Tuning a minibinder against MsrA

The target is peptide methionine sulfoxide reductase MsrA.

Target sequence: MKKILISFLSLLAMSCQSKVTNVEKIEPNTMNIEKGKEIAIFAGGCFWCTEAVFLELNGVESIKPGYTGGKIVNPTYEEVCSGTTGHAEGIKILFDPSKISYEELLEVFFATHDPTTINQQGADVGTQYRSEIFCANPKQKQIALAYIAQLNKENTYGKKVVTKVSDATTFYVAEDYHQNYYNQNKKKSYCNYVITPKVDKVRKEFKDKLKK

Starting minibinder sequence: NRRFDRQSERLYHMIKELPPYFDERERRAIESLLQEFERLRARLEHLHRHGHGSRDSRRRKRRIERELDRIYEELQMILEYARERKRRRRRRRR

Predicted complex (target, then binder):
């Protein structure tokens, strides 16, 4: 059903904007800073995995799996899966920096995926599975670059971190059936074999940052 | 659709019986096939909820179903082979 597109149009304007009625777009420069909140955007492989990890954290208020960093407007899941759109599978996080810092989000991000493989995450091969940080502002970019430099200096992975650090672009929220997938499907074989170990790692290593 | 739910349950149980260590190449194969299987199942469920019953929609669903069966059979072969190696290793220690 297409009600989500119509409701946003009617709310804003009474204005009859006939051009863009089908899909809600969220531009990086229109990422509204709700009072005291920030946006973080990460790509670290399968967004079912990345979503599940960050949902565990105190101060993370919402997460939307989606597509970003490519040139194709309004991509479908099937288009992104072709590996030809330039989009990554990513998550858009609304967080409360008084409860969890951007640096703490980066700590979890790097602890829960392999940042050393170009256009790949584990067995998932393709540009859509790349490691990339999409920075919402210059401060985030400065922090992300410094964090990566420290990881390389300490030789944390035994290999160079290849995570791209970019300015955020339009984020396209993925289809409804991708949202909150892990929590609705924990007993499915992929979720159990691949995602649950990552969630367990977060719960073990980041106890002080978990939702209570 | 219940058939693919049962397939997922069987895979879940076979995976829980695997040893914690096996060939990295086998691990990657299992992970890739599991992701593809579960993504296709999610796609199929979406098409059932939102499909119109058209000829094209039914063709697409059948293609997905055949692919799910192919992946399931491949996963079963890999998992059973890994299980058999585990049994042989336990017997050799005697």
């Amino acid at each position: 059903m297409k009600k989500i597109l119509i409701s946003f149009l009617s709310l804003l304007a009474m204005s009859c904007q006939s051009k863009v009625t089908n899909v809600e777009k969220i531009e990086p420069n229109t990422m509204n800073i709700e009072k005291g909140k920030e946006i973080a955007i990460f790509a670290g492989g399968c967004f079912w995995c990345t979503e599940a990890v960050f949902l565990e954290l105190n101060g993370v208020e919402s997460i939307k799996p989606g597509y970003t960093g490519g040139k194709i407007v309004n991509p479908t899941y099937e288009e992104v899966c072709s590996g030809t759109t330039g989009h990554a599978e990513g998550i858009k996080i609304l967080f409360d920096p008084s409860k969890i810092s951007y640096e703490e989000l980066l700590e979890v991000f790097f602890a829960t995926h392999d940042p050393t493989t170009i256009n790949q995450q584990g067995a998932d091969v393709g540009t859509q599975y790349r490691s990339e940080i999409f920075c919402a502002n210059p401060k985030q970019k400065q922090i992300a670059l410094a964090y990566i430099a420290q990881l390389n200096k300490e030789n944390t992975y035994g290999k160079k971190v290849v995570t791209k650090v970019s300015d955020a672009t339009t984020f396209y929220v993925a289809e409804d059936y991708h949202q909150n997938y892990y929590n609705q499907n924990k007993k499915k074989s992929y979720c159990n074999y691949v995602i649950t170990p990552k969630v367990d790692k977060v719960r073990k290593e980041f106890k002080d940052k978990l939702k209570k | 659709n219940r058939r693919f739910d049962r397939q997922s349950e069987r895979l879940y149980h076979m995976i829980k019986e695997l040893p914690p260590y096996f060939d990295e190449r086998e691990r990657r194969a299992i992970e890739s096939l599991l992701q593809e299987f579960e993504r296709l199942r999610a796609r199929l469920e979406h098409l059932h909820r939102h499909g119109h019953g058209s000829r094209d929609s039914r063709r697409r669903k059948r293609r997905i179903e055949r692919e799910l069966d192919r992946i399931y059979e491949e996963l079963q072969m890999i998992l059973e082979y890994a299980r058999e190696r585990k049994r042989r290793r336990r017997r050799r220690r005697r």

All structures and binding changes described here are computational predictions, not experimental observations.

The first mutant, Glu38Gln, is predicted to bind more weakly than the starting design, which remains the baseline. Glu38, in the binder's second helix, lies against target Lys188 and Tyr190 and hydrogen bonds to both the backbone and side chain of target Ser189. The mutant cannot be placed reliably on the target, so its contacts are unknown. Glutamine is similar in size but neutral, which suggests that a negative charge is useful here.

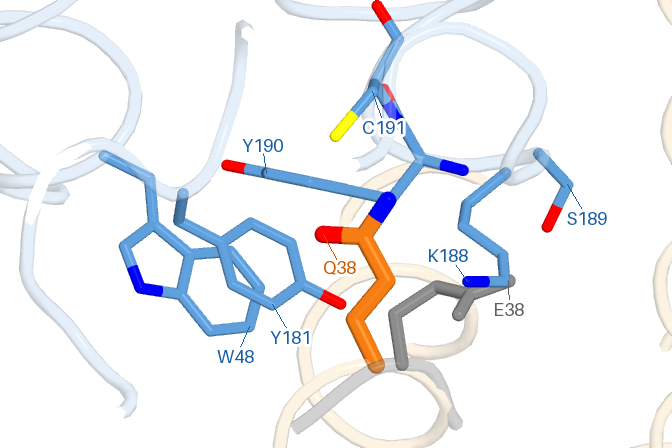
Glu38Gln overlaid on the baseline pose, with the old side chain in gray, the new one in orange and target residues, including Lys188, Ser189 and Tyr190, in blue. The close-ups each come from a single predicted structure, whose polar contacts are dashed; the text follows the consensus of the predictions, so the two can differ.

Arg28Asn, Ser32Thr and Leu34Met, all in the second helix, together score below the baseline and are dropped. Originally, binder Arg28 rests on target Ala123, Ser32 grazes the same residue, and Leu34 sits against target Ser189, Tyr190 and Tyr193. Disturbing that leucine's fit could be costly, but the mutant's position is uncertain and the three mutations cannot be judged separately.

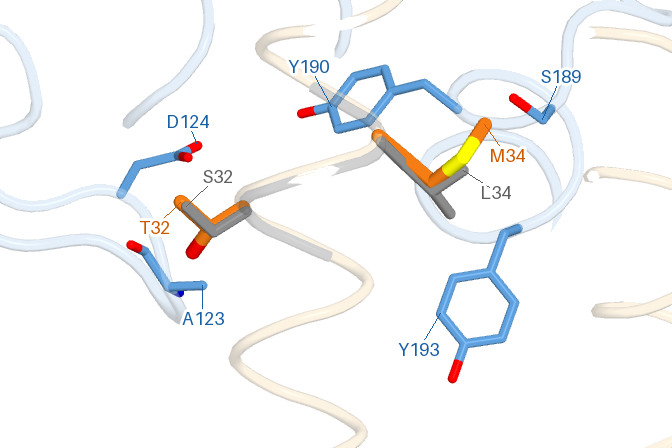
Leu34Met and Ser32Thr overlaid on the baseline pose, near target Ala123, Tyr190 and Tyr193.

With Ile15Thr, in the first helix, the modelled interaction gets stronger, and this mutant becomes the baseline. The smaller, more polar threonine leans on target Tyr193 just as isoleucine does. The differences lie elsewhere: binder Tyr12 gains contact with target Lys187, and binder Glu38 trades its hydrogen bond to the target's Ser189 side chain for one to Tyr181. The benefit may therefore come from a small resettling of the interface.

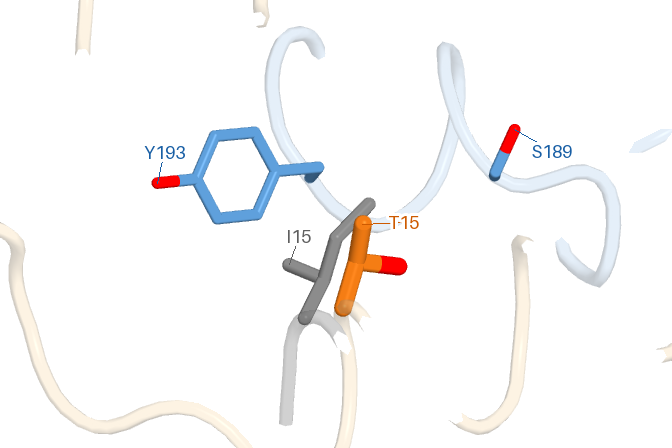
Ile15Thr beside target Ser189 and Tyr193.

Ser8Asp, also in the first helix, is predicted to bind far more tightly and is carried forward. Serine only brushes target Lys188, whereas aspartate sits against target Ser189 and hydrogen bonds to its backbone and side chain. A carboxylate can accept bonds from both a backbone amide and a hydroxyl, which probably explains the gain. It comes despite the loss of a hydrogen bond between binder Gln35 and target Tyr190.

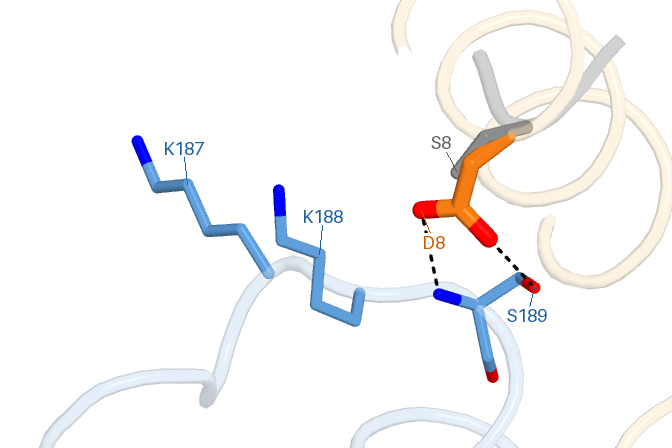
Ser8Asp with target Lys187, Lys188 and Ser189.

Lys16Gln leaves predicted binding essentially unchanged, so the baseline stays. Both side chains at this first-helix position only skim target Asn192, and the lysine's charge appears to contribute little. Binder Leu34 loses its contact with target Ser189 at no evident cost.

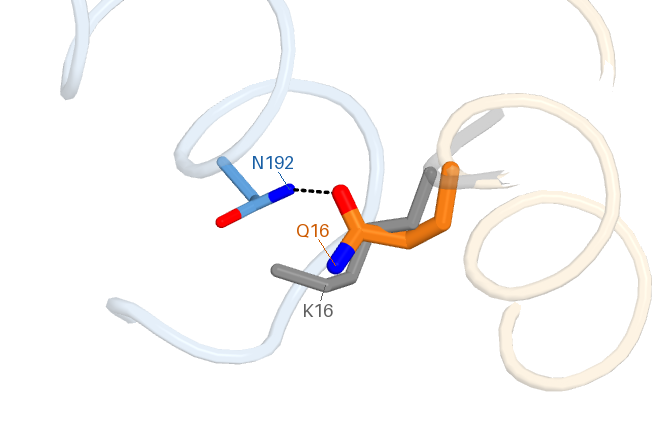
Lys16Gln near target Asn192.

Asp8Phe is predicted to destabilize the complex greatly, and aspartate is retained. No dependable bound arrangement emerges for this mutant. A phenyl ring cannot reproduce the hydrogen bonds to target Ser189, and its bulk may crowd the site. Taken together, serine, aspartate and phenylalanine suggest that this position needs a hydrogen bond acceptor with enough reach.

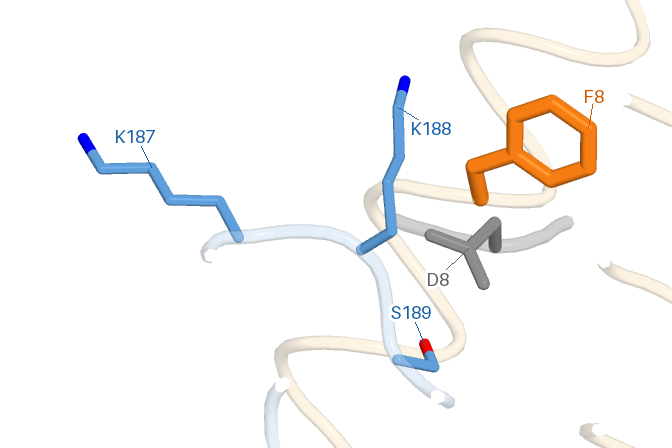
Asp8Phe with target Lys187, Lys188 and Ser189.

Combining Lys16Gln, Arg28Met and Gln35His is predicted to stabilize the complex, and all three enter the baseline. Binder Gln16 still only skims target Asn192. In the second helix, Met28 lies against the target's loop residues Gly122 and Ala123, where the baseline's arginine makes only glancing contact with Ala123. His35 keeps glutamine's hydrogen bond to target Asp124 and its contact with Tyr190, while also fitting against target Cys46, Asp124 and Tyr129.

Nearby, binder Arg39 moves its hydrogen bond from target Tyr77 to Tyr129 and loses a salt bridge to target Glu89, and binder Leu34 parts from target Ser189. Since Lys16Gln alone is neutral, the gain plausibly comes from the flexible methionine, the flat histidine ring or both, though neither is tested alone.

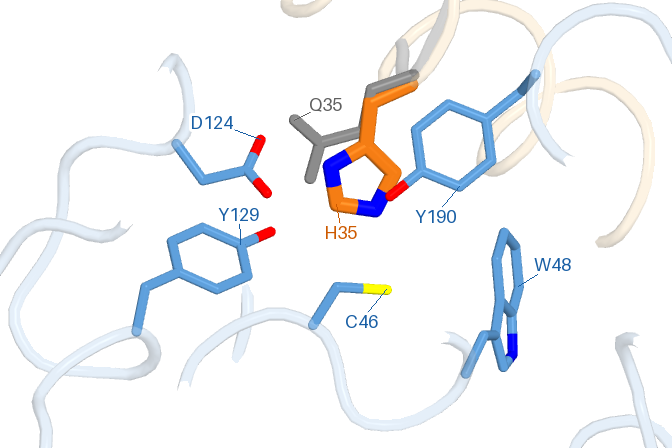
Gln35His among target Cys46, Trp48, Asp124, Tyr129 and Tyr190.

The mutant carrying Tyr12Arg, Glu31Asp and Arg63Lys scores about level with the baseline and is not kept. In the first helix, Arg12 preserves tyrosine's contacts with target Lys187, Ser189 and Asn192 and adds a hydrogen bond to the Lys187 backbone. In the second, the shorter Asp31 largely gives up glutamate's packing against target Tyr193 and Val194, while binder Ala42 picks up target Trp48. Position 63, in the third helix, has no lasting target contact either way. Gains and losses may cancel, or each may simply be small.

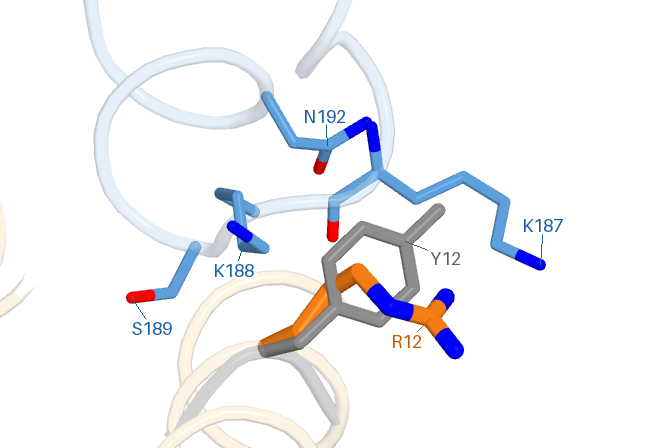
Tyr12Arg beside target Lys187, Lys188, Ser189 and Asn192.

Lys86Met makes no appreciable difference to the modelled interaction, and the baseline stands. Neither residue at this third-helix position engages the target steadily, which likely explains the indifference. Contact between binder Ala42 and target Trp48 appears again, without apparent benefit.

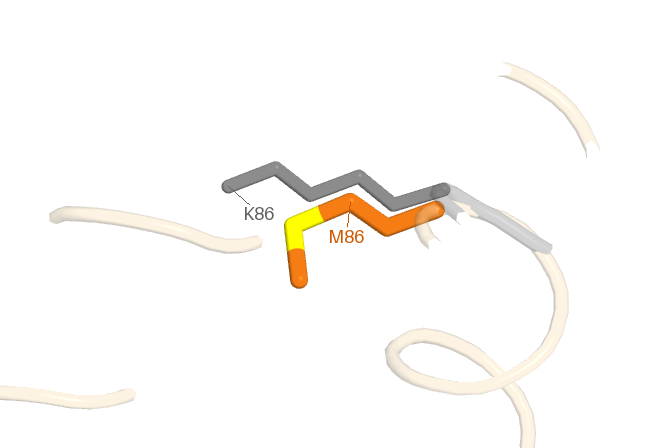
Lys86Met, with no target residue close enough to be drawn.

With Arg27Phe, Glu38Met and Ala42Phe in the second helix, the modelled interaction gets much weaker, and the mutant is discarded. Both new rings find partners. Phe27 settles on target Tyr193, which arginine hardly reaches, and Phe42 adds target Trp48 and His178 to alanine's contacts with Tyr177 and Tyr181. Met38, however, loses glutamate's hydrogen bond to target Tyr181 and its contact with Lys188.

Elsewhere, binder Glu31 leaves target Tyr193 and approaches the like-charged target Asp124. Binder Asp8 and Arg39 also lose their packing against target Ser189 and Trp48, respectively. No single mutation can be blamed, but the added hydrophobic surface seems a poor exchange for the polar interactions and fit it disturbs.

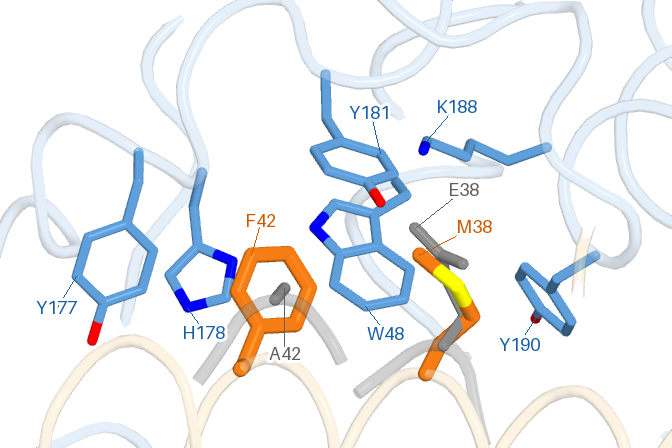
Glu38Met and Ala42Phe among target Trp48, Tyr177, His178, Tyr181, Lys188 and Tyr190.

Pro19Ala, in the first helix, is predicted to bind about as tightly as the baseline and is not adopted. Proline rests on target Tyr193, whereas alanine scarcely meets it, and binder Leu34 regains target Ser189. The proline contact looks dispensable, perhaps because several other binder residues surround the same tyrosine.

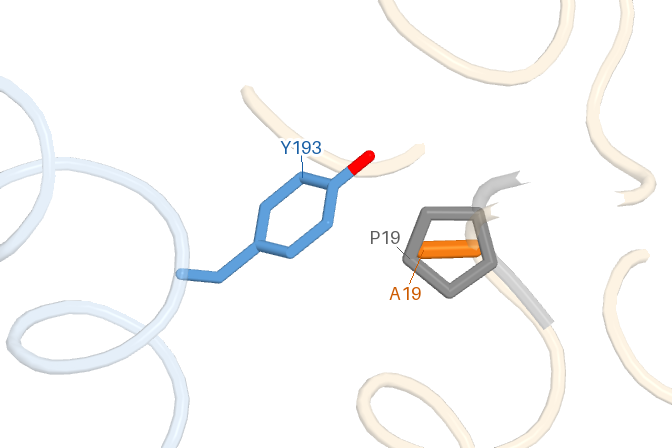
Pro19Ala next to target Tyr193.

Predicted binding holds steady with Ser32Arg, so serine stays. Although arginine is much longer and carries a charge, it makes the same faint contact with target Ala123 and finds no new partner from this spot on the second helix.

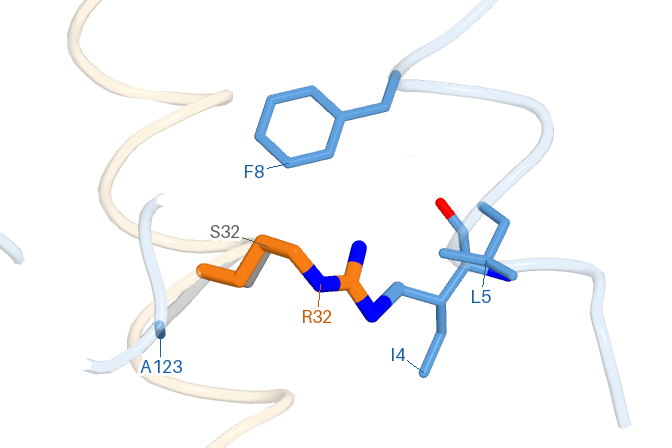
Ser32Arg, with the old binder overlaid on the new pose, near target Ile4, Leu5, Phe8 and Ala123.

Arg39Ala scores on a par with the baseline, which is retained. This second-helix arginine lies against target Trp48 and Tyr77 and hydrogen bonds to Tyr129, while alanine keeps only the Tyr77 contact. The contacts do not explain why losing so much costs so little.

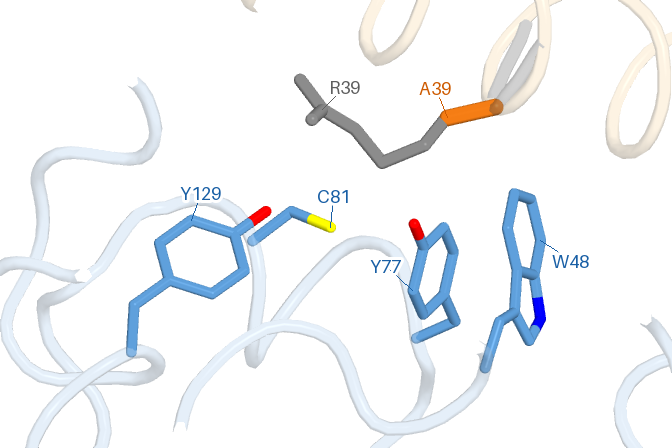
Arg39Ala with target Trp48, Tyr77, Cys81 and Tyr129.

Together, Met28Pro, Glu38Asp and Ala42Gly are predicted to destabilize the complex and are left behind. Pro28 loses target Gly122 and only grazes Ala123, while Gly42 loses target Tyr181 and hardly reaches Tyr177. Asp38 keeps the negative charge but bonds to the backbone of target Ser189 and Tyr190 instead of to Tyr181.

Binder Asp8 meanwhile loses its hydrogen bonds to target Ser189 and forms a salt bridge with target Lys188. New contacts from binder Thr15 to target Asn192 and from binder His35 to target Trp48 do not rescue the mutant. Proline and glycine both tend to weaken helices, so an unsettled second helix could be as responsible as the rearranged bonds.

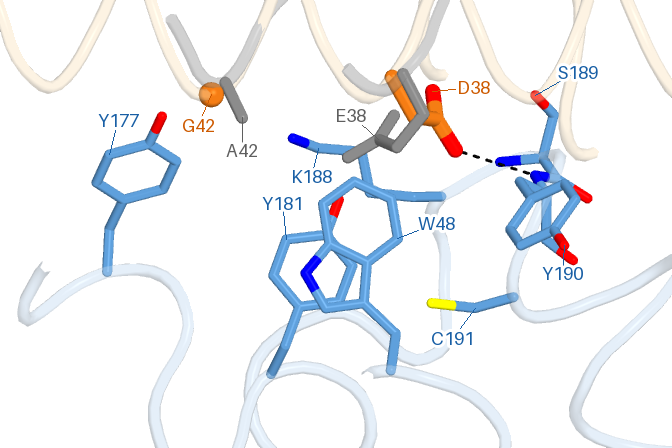
Glu38Asp and Ala42Gly near target Trp48, Tyr177, Tyr181, Ser189 and Tyr190.

For Tyr12Val, the modelled interaction stays about the same, and the baseline keeps its tyrosine. That ring spans target Lys187, Ser189 and Asn192, while the smaller valine touches Lys188 and Ser189. Binder Arg41 also gains a hydrogen bond to target Tyr181. With arginine tolerated earlier as part of a combination, position 12 does not seem to require an aromatic ring.

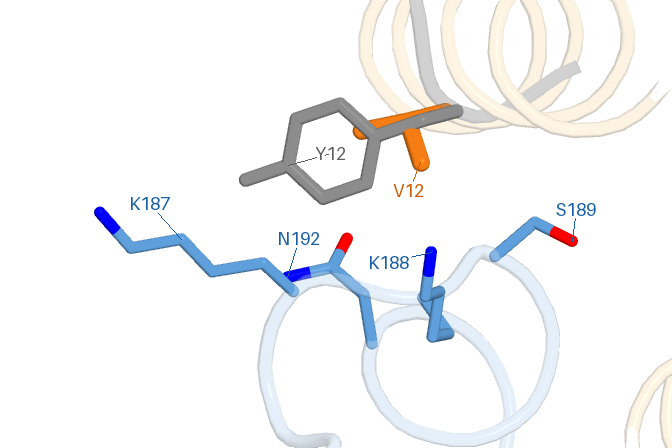
Tyr12Val beside target Lys187, Lys188, Ser189 and Asn192.

The best design overall carries Ser8Asp, Ile15Thr, Lys16Gln, Arg28Met and Gln35His. It is predicted to bind far more tightly than the starting design, and its interface is modelled with confidence.

Final sequence: NRRFDRQDERLYHMTQELPPYFDERERMAIESLLHEFERLRARLEHLHRHGHGSRDSRRRKRRIERELDRIYEELQMILEYARERKRRRRRRRR

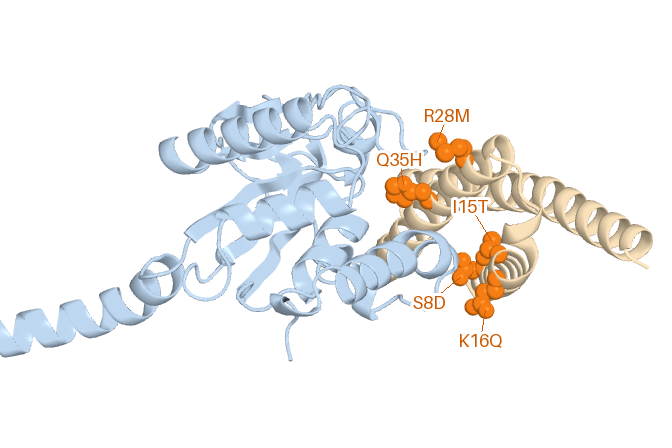
The whole final complex, with the target in pale blue, the binder in pale orange and the side chains that differ from the start as orange spheres.

Against this target, the predictions favor two well-placed acidic residues on the binder: aspartate at position 8, bonded to target Ser189, and glutamate at 38, reaching target Tyr181 beside Lys188. Position 8 has the clearest support. Every mutant that replaces Glu38 also scores lower, though only glutamine is tested alone.

Around these, the predictions favor threonine over isoleucine at binder position 15, which joins Phe22, Ile30, Glu31 and Leu34 around target Tyr193. They also favor, as a pair, methionine at 28 against target Gly122 and Ala123 and histidine at 35 bonded to target Asp124. Alanine is the safest choice at 42, although its alternatives appear only in combinations.

Binder positions 12, 16, 19, 32, 39 and 86 tolerate the single mutations tried but gain nothing from them. The predictions argue against a bulky hydrophobic residue at 8 and against removing the charge at 38. More tentatively, they discourage crowding the second helix with aromatic rings or interrupting it with proline and glycine.